Mutating a Helical Minibinder Against a MarR Family Regulator

The starting design was a three-helix minibinder of 92 residues, modelled against a MarR family transcriptional regulator with its second and third helices forming most of the interface. All structures and outcomes here were computed, and none was confirmed by experiment.

Target sequence: MTDDELDQEAVATLRGAVLRLGRRLRYQTSGDADLSATELAVLGRIGLCGPMAPSALARAEHVKPPSMTKVIESLQERGLVRRDPHPTDGRQCLISRTEAGESFVAKTRAQRTAWLAAHLAELDPVDRQALLAAAPALQRLADLP

Starting binder sequence: SLDKARRKAYRKFRRRSRKHLRKARRELRKALGGSEDDPEVEEILDQMVENQFIQGFIVLLKGGSYKEAVKAIRKTLRQQLKNIKEYLELFF

Folding the sequences together gives this model.
Amino acid sequence: MTDDELDQEAVATLRGAVLRLGRRLRYQTSGDADLSATELAVLGRIGLCGPMAPSALARAEHVKPPSMTKVIESLQERGLVRRDPHPTDGRQCLISRTEAGESFVAKTRAQRTAWLAAHLAELDPVDRQALLAAAPALQRLADLP
Amino acid sequence: SLDKARRKAYRKFRRRSRKHLRKARRELRKALGGSEDDPEVEEILDQMVENQFIQGFIVLLKGGSYKEAVKAIRKTLRQQLKNIKEYLELFF
């Protein structure tokens, strides 16, 4: 497909639809937990990067250390993270995701998939089939440099 | 003392593992899809590589060999590569 064949109105519609659908999906979280954006980001970062010191989490989320301490305490009170000893600095700990924290993330992903599946089922079959068939192309588009 | 010996072992392992960690960093950058100029990607890579180092160092603290510590680094890398797609979905 050449650039001369792209419909600019269709491209703008695609951009808007992707952004709005993405926002709807992000609002689908585990029903029992009302996590802040920073709390969810900490769970995700630890899942990807492994256990992290509170200072590293504060830098990663661009918040001051006392603010990150409150976030970690909130997650710990919910049972989603724990503190482990730091291997080289006895004054520091590493924040790890608990089994409950891993389960929360898995449940959130499942709820987002279920939400999308339910909404796809309400679409006309032609539109539903087109969207599902396009999913690999959307993934490739998102992965471009 | 024990603390002094632990710090010396830490510095030695940091030096010896440097090439392994740099190679792992390149693999992770490729998987995340970011350019070398993206500061957020670089920060994520710093954290992932630091975790790889720590997992290797824990093996040494438990009496393992350097070879076993490098295997732990590689195991951590494999798990991180597997989890990148899930992380990107969760972050937003």
């Amino acid at each position: 497909m050449t650039d001369d064949e792209l419909d600019q109105e269709a491209v703008a519609t695609l951009r808007g639809a992707v952004l709005r659908l993405g926002r709807r999906l992000r609002y689908q979280t585990s029903g029992d937990a009302d996590l802040s954006a920073t709390e969810l980001a900490v769970l995700g970062r630890i899942g990807l990067c492994g256990p992290m010191a509170p200072s590293a989490l504060a830098r990663a989320e661009h918040v001051k250390p006392p603010s990150m301490t409150k976030v970690i305490e909130s997650l710990q009170e919910r049972g989603l993270v724990r503190r482990d000893p730091h291997p080289t600095d006895g004054r520091q700990c590493l924040i790890s995701r608990t089994e409950a924290g891993e389960s929360f993330v898995a449940k959130t992903r499942a709820q987002r998939t279920a939400w999308l599946a339910a909404h796809l089922a309400e679409l006309d079959p032609v539109d539903r089939q087109a969207l599902l068939a396009a999913a690999p192309a959307l993934q490739r588009l998102a992965d471009l440099p | 003392s024990l603390d002094k010996a632990r710090r010396k072992a830490y510095r030695k392992f940091r030096r010896r593992s440097r090439k392994h960690l740099r190679k792992a960093r390149r693999e992770l950058r490729k998987a995340l899809g970011g350019s070398e100029d993206d500061p957020e990607v670089e920060e994520i890579l710093d954290q992932m590589v630091e975790n790889q180092f720590i997992q290797g160092f824990i093996v040494l603290l438990k009496g393992g060999s350097y070879k076993e510590a490098v295997k732990a680094i590689r195991k951590t890398l494999r798990q991180q590569l597997k989890n990148i797609k899930e992380y990107l979905e969760l972050f937003f």

On the binder's second helix, Ile44, Gln47, Met48 and Asn51 lay along the target stretch from Arg45 to Met52, while Ile54, Phe57, Ile58 and Leu61 met the target loop bearing Pro87 and Thr88. The third helix covered target Leu48 and reached Val105 and Arg109. Each round mutated the parent sequence, meaning the best design up to that point.

1. E43S shortened a second-helix glutamate that rested on target Ala60 and hydrogen-bonded to its backbone. The calculation had no clear preference, and the parent sequence was kept. Ser43 only grazed target Arg45, and binder Gln47 lost its hydrogen bond to that arginine, apparently at little net cost.

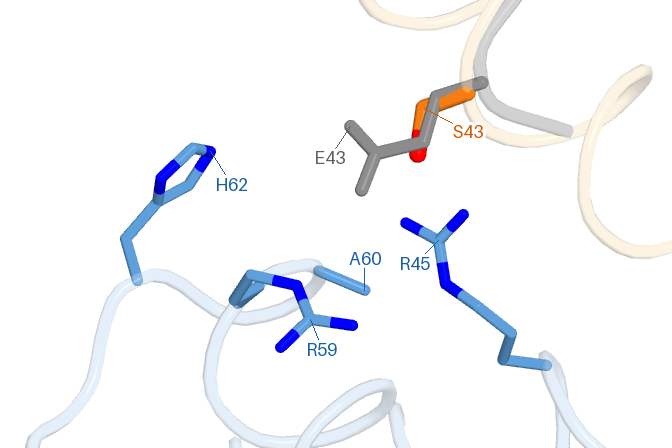
E43S is shown with target Arg45, Arg59, Ala60 and His62, the old side chain in gray, the new in orange and the target residues in blue. Throughout, dashed lines are the polar contacts of just the one model drawn; the text goes by what most predictions agree on, which may be fewer bonds.

2. F92E put a charge on the binder's terminal residue, where phenylalanine had brushed target Arg26. Predicted binding was essentially unchanged, so Phe92 stayed. Glu92 made no lasting target contact, which suggested that the ring's light touch had contributed little.

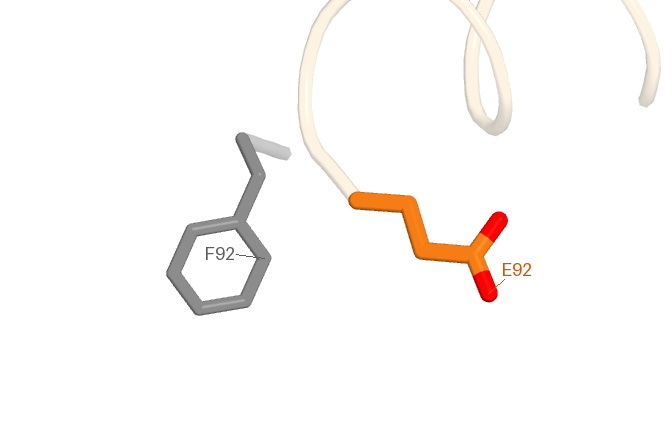
F92E is shown with the old binder superimposed on the new pose and no target residue near enough to draw.

3. Q47N removed a methylene from a second-helix glutamine that hydrogen-bonded to target Arg45 and lay against Cys49 and Met52. The mutation was favored by the calculation and entered the parent sequence. Asn47 kept those contacts, while binder Asn51 and Gln80 gained hydrogen bonds to the backbones of target Pro51 and Cys49, respectively. The shorter amide probably let neighboring groups settle closer to the target.

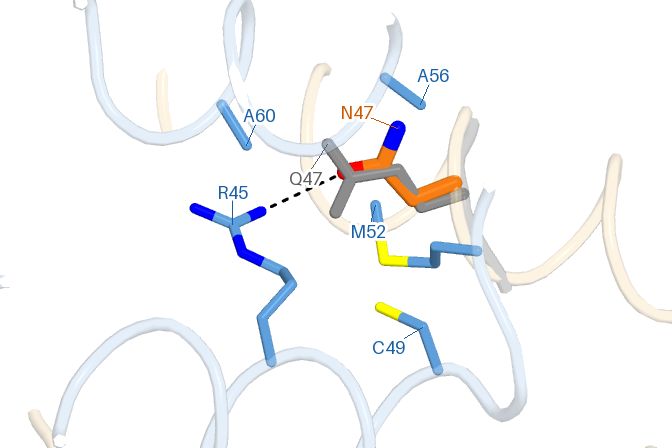
Q47N is shown with target Arg45, Cys49 and Met52.

4. E43S, now alongside Asn47, again removed the glutamate that had contacted target Ala60. This variant was expected to be a stronger binder and became the parent sequence. Ser43 hydrogen-bonded to target Arg45, and binder Asn83 came to rest on target Leu48. The contrast with round 1 suggested that the small hydroxyl could engage the arginine only once position 47 had been shortened.

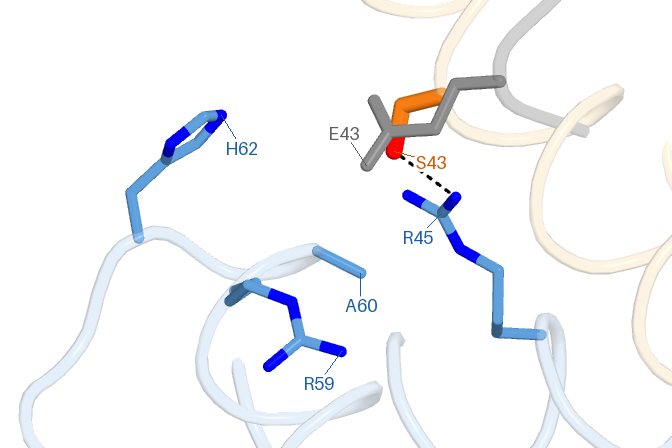
E43S is shown with target Arg45, Arg59, Ala60 and His62.

5. N47W placed a bulky indole where the binder's asparagine had met target Arg45, Cys49 and Met52. The calculation strongly disfavored it, and Asn47 was retained. The variant could not be placed reliably on the target, so its contacts were unknown. Crowding and loss of the amide's hydrogen bond were plausible causes.

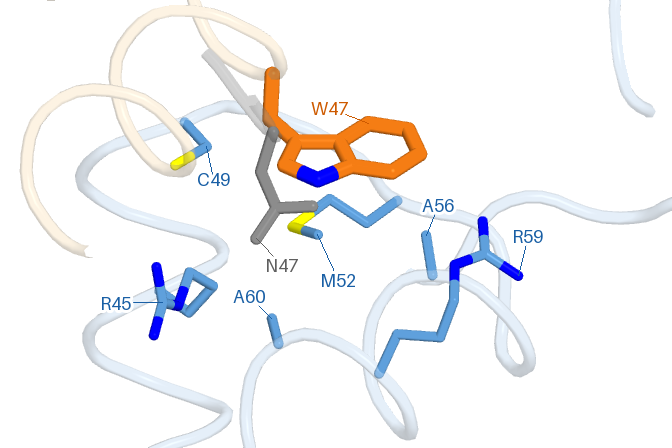
N47W is shown with target residues including Arg45, Cys49 and Met52.

6. K85N replaced a third-helix lysine that made only glancing contact with target Gln139. A weaker binder was predicted, and the mutation was dropped. Asn85 lightly touched target Arg109 instead, but such marginal contacts did not explain the decline.

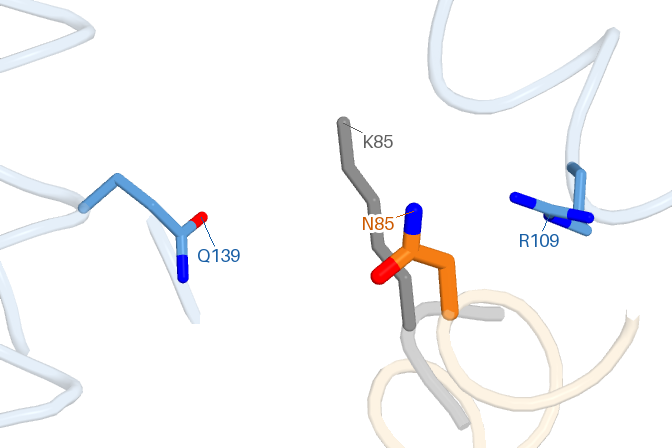
K85N is shown with target Arg109 and Gln139.

7. N47I substituted a branched hydrocarbon for the binder amide that bonded to target Arg45 beside Cys49 and Met52. The variant was expected to bind far more weakly and was set aside. No dependable binding arrangement emerged. Isoleucine is much smaller than tryptophan, so the result hinted that polarity or shape mattered here as well as size.

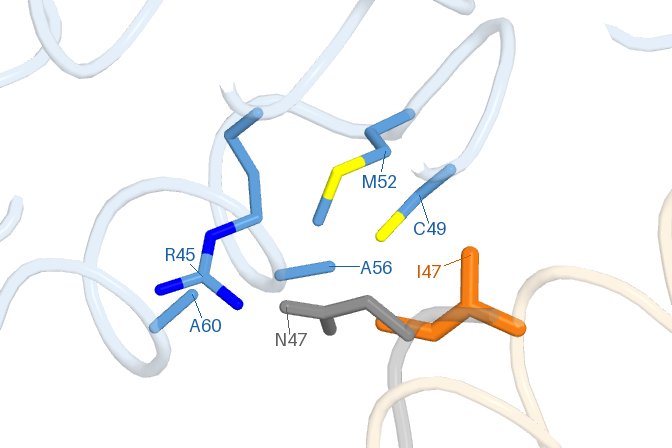
N47I is shown with target Arg45, Cys49 and Met52.

8. M48W enlarged a second-helix methionine nestled against target Leu48 and Cys49. It was heavily disfavored by the calculation, and Met48 stayed. The binder's position was too uncertain to assign contacts. A flexible methionine could presumably adapt to a space that a rigid double ring could not fit.

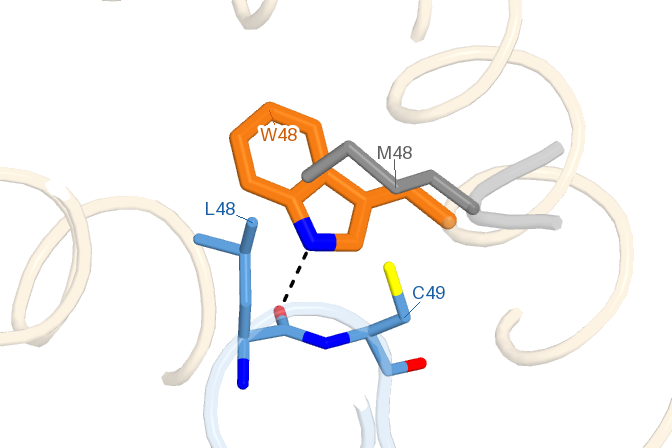
M48W is shown with target Leu48 and Cys49.

9. N47F introduced a phenyl ring in place of the binder amide contacting target Arg45, Cys49 and Met52. Predicted binding fell sharply, leaving the parent sequence as it was. Phe47 lay against target Cys49, Met52 and Ala56 without the hydrogen bond to Arg45. Binder Ile44 gained contact with target Leu48, but binder Asn51 lost its hold on target Cys49, Gly50 and Pro51. The ring seemed both to sacrifice its own polar contact and to displace a neighbor.

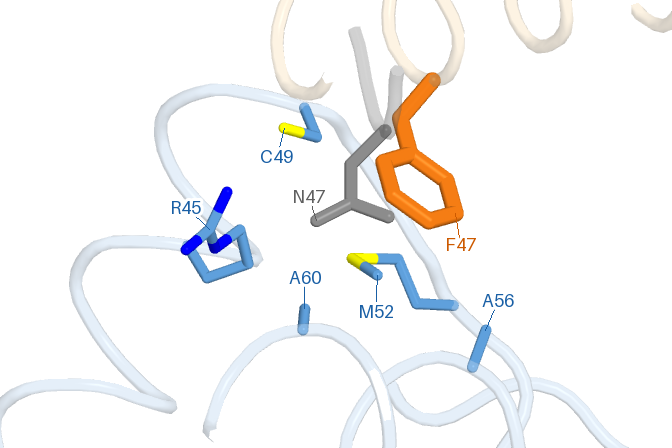
N47F is shown with target Arg45, Cys49, Met52 and Ala56.

10. N51M changed a second-helix asparagine that sat against target Cys49 and Gly50 and hydrogen-bonded to the Pro51 backbone. The calculation disfavored the mutation, and it was not kept. Met51 leaned on Pro51, and binder Ile44 on target Leu48. However, binder Asn47 and Gln80 lost their hydrogen bonds to the target, and binder Tyr10 left target Thr88. The amide had probably helped align the wider interface.

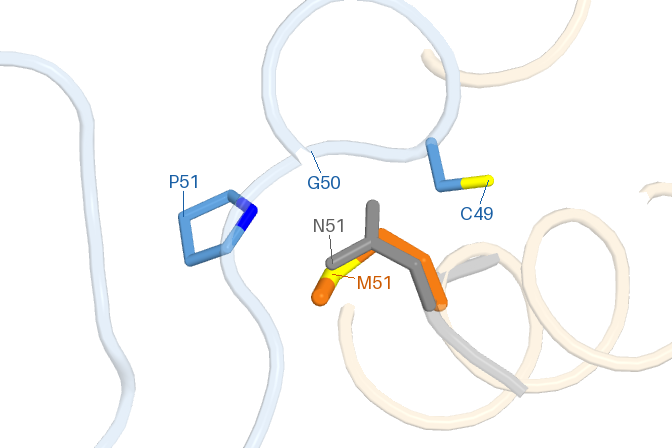
N51M is shown with target Cys49, Gly50 and Pro51.

11. L61M exchanged a second-helix leucine resting on target Pro87 for an unbranched side chain. The two designs were expected to bind about equally, and Leu61 remained. Met61 had no persistent target contact, implying that this edge of the interface contributed little.

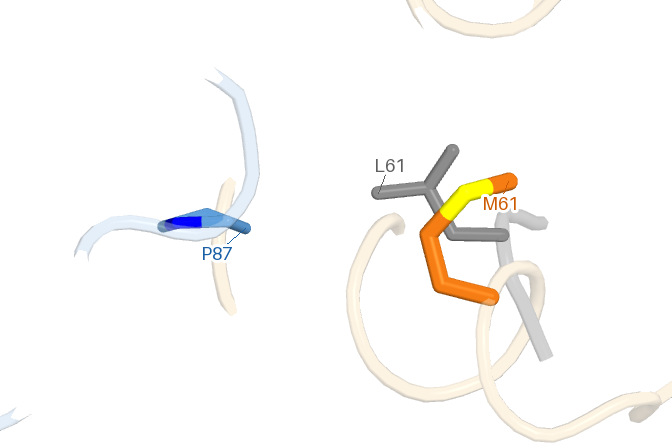
L61M is shown with target Pro87.

12. Y10L removed a first-helix aromatic ring that lay against target Thr88. The calculation was indifferent, so the parent sequence kept Tyr10. Leu10 touched the same threonine, suggesting that this contact needed neither the ring nor its hydroxyl.

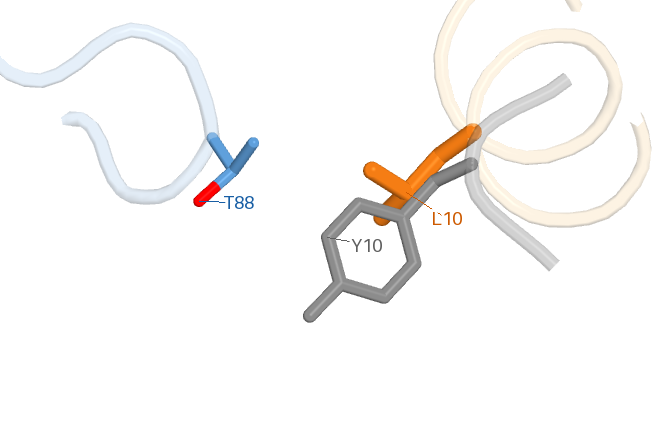
Y10L is shown with target Thr88.

13. F53V shrank a second-helix phenylalanine that had no consistent contact with the target. The calculation favored valine, which was carried forward. Val53 also stayed off the target, and binder Asp3 moved near the like-charged target Asp89. These contacts did not account for the gain, although altered packing within the binder might have.

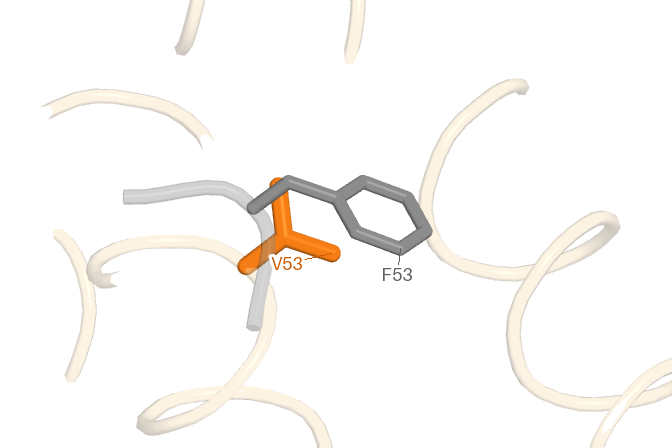
F53V is shown with no target residue near enough to draw.

14. I44R brought a positive charge to a second-helix position where isoleucine now only skimmed target Arg45, Leu48 and Cys49. Expected binding stayed about level, and the mutation was not adopted. Arg44 pressed against Leu48 but approached the positive Arg45, while binder Asn83 lost contact with Leu48. The gains and losses may have cancelled.

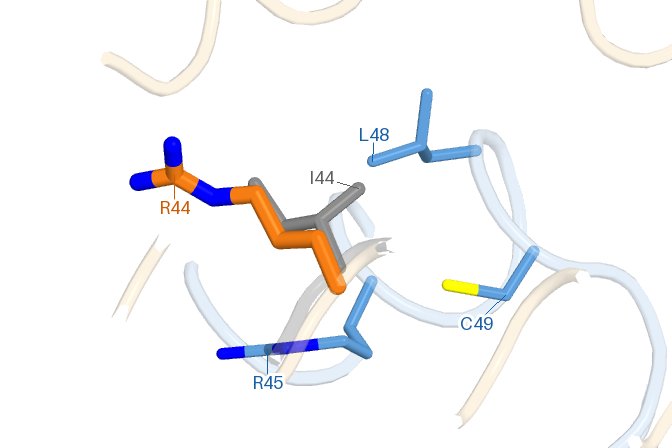
I44R is shown with target Arg45, Leu48 and Cys49.

15. N47Q restored the longer amide where the binder's asparagine bonded to target Arg45 and touched Cys49 and Met52. The variant was expected to be a weaker binder, so Asn47 stayed. Gln47 still met Cys49 and Met52, but neither it nor binder Ser43 bonded to Arg45, and binder Asn83 parted from target Leu48. This supported the inference that positions 43 and 47 worked together.

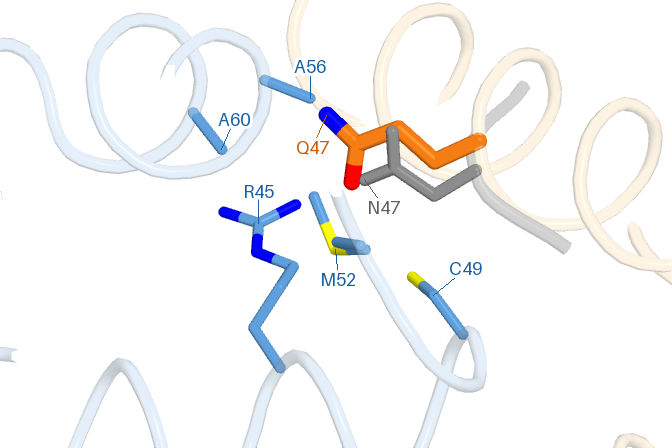
N47Q is shown with target Arg45, Cys49 and Met52.

16. I44W put a large ring in place of the binder isoleucine that loosely bordered target Arg45, Leu48 and Cys49. It was disfavored by the calculation and left out. Trp44 made fuller contact with these residues, and binder Leu90 met target Val105. The added contacts did not explain the loss, but a rigid indole may have been harder to accommodate than isoleucine or flexible arginine.

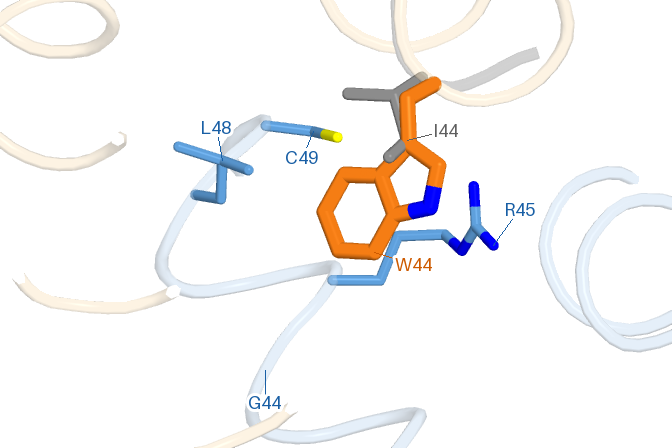
I44W is shown with target Gly44, Arg45, Leu48 and Cys49.

17. F92Q gave a neutral amide to the binder's terminal residue, whose phenylalanine by now had no stable target contact. A stronger binder was predicted, and Gln92 joined the parent sequence. It only brushed target Arg26, but binder Phe91 gained contact with target Leu43. The benefit was perhaps indirect, through that neighbor. Glutamate had brought no gain in round 2, so charge or the intervening mutations may also have mattered.

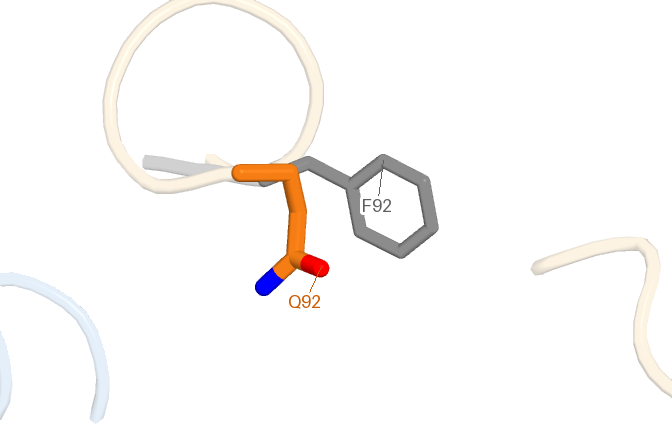
F92Q is shown with no target residue near enough to draw.

The best design in the series combined E43S, Q47N, F53V and F92Q. The calculation greatly favored it over the start, and its interface was predicted with confidence.

Final binder sequence: SLDKARRKAYRKFRRRSRKHLRKARRELRKALGGSEDDPEVESILDNMVENQVIQGFIVLLKGGSYKEAVKAIRKTLRQQLKNIKEYLELFQ

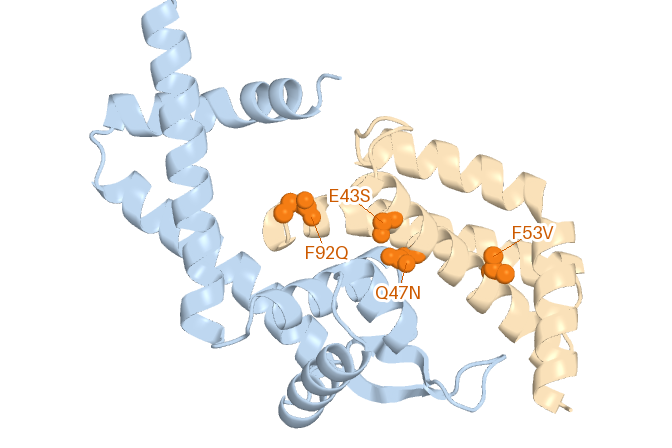
The final complex is shown with the target in pale blue, the binder in pale orange and the side chains that differ from the start as orange spheres.

Against this target, the predictions favored compact polar side chains along the binder's second helix: serine at 43 and asparagine at 47 to hydrogen-bond with target Arg45, and asparagine at 51 to engage the backbone of target Pro51. Beside them, flexible, nonpolar Met48 joined binder Ile84 and Tyr87 around target Leu48.

Other modelled contacts were not tested by mutation. Hydrophobic binder residues 54, 57 and 58 covered the target loop at Pro87 and Thr88, and binder Phe91 lay against target Leu40, Leu43, Gly44 and Val105. Acidic side chains matched the target's arginines, with binder Glu40 forming a salt bridge to Arg45, Glu86 to Arg97 and Arg109, and Glu89 to Arg109.

Away from the center, the predictions preferred valine at binder position 53, lysine at 85 and glutamine at 92, and tolerated the nonpolar substitutions tried at 10 and 61. They argued against tryptophan at 44 or 48, methionine at 51, and a longer amide, a branched hydrocarbon or an aromatic ring at 47.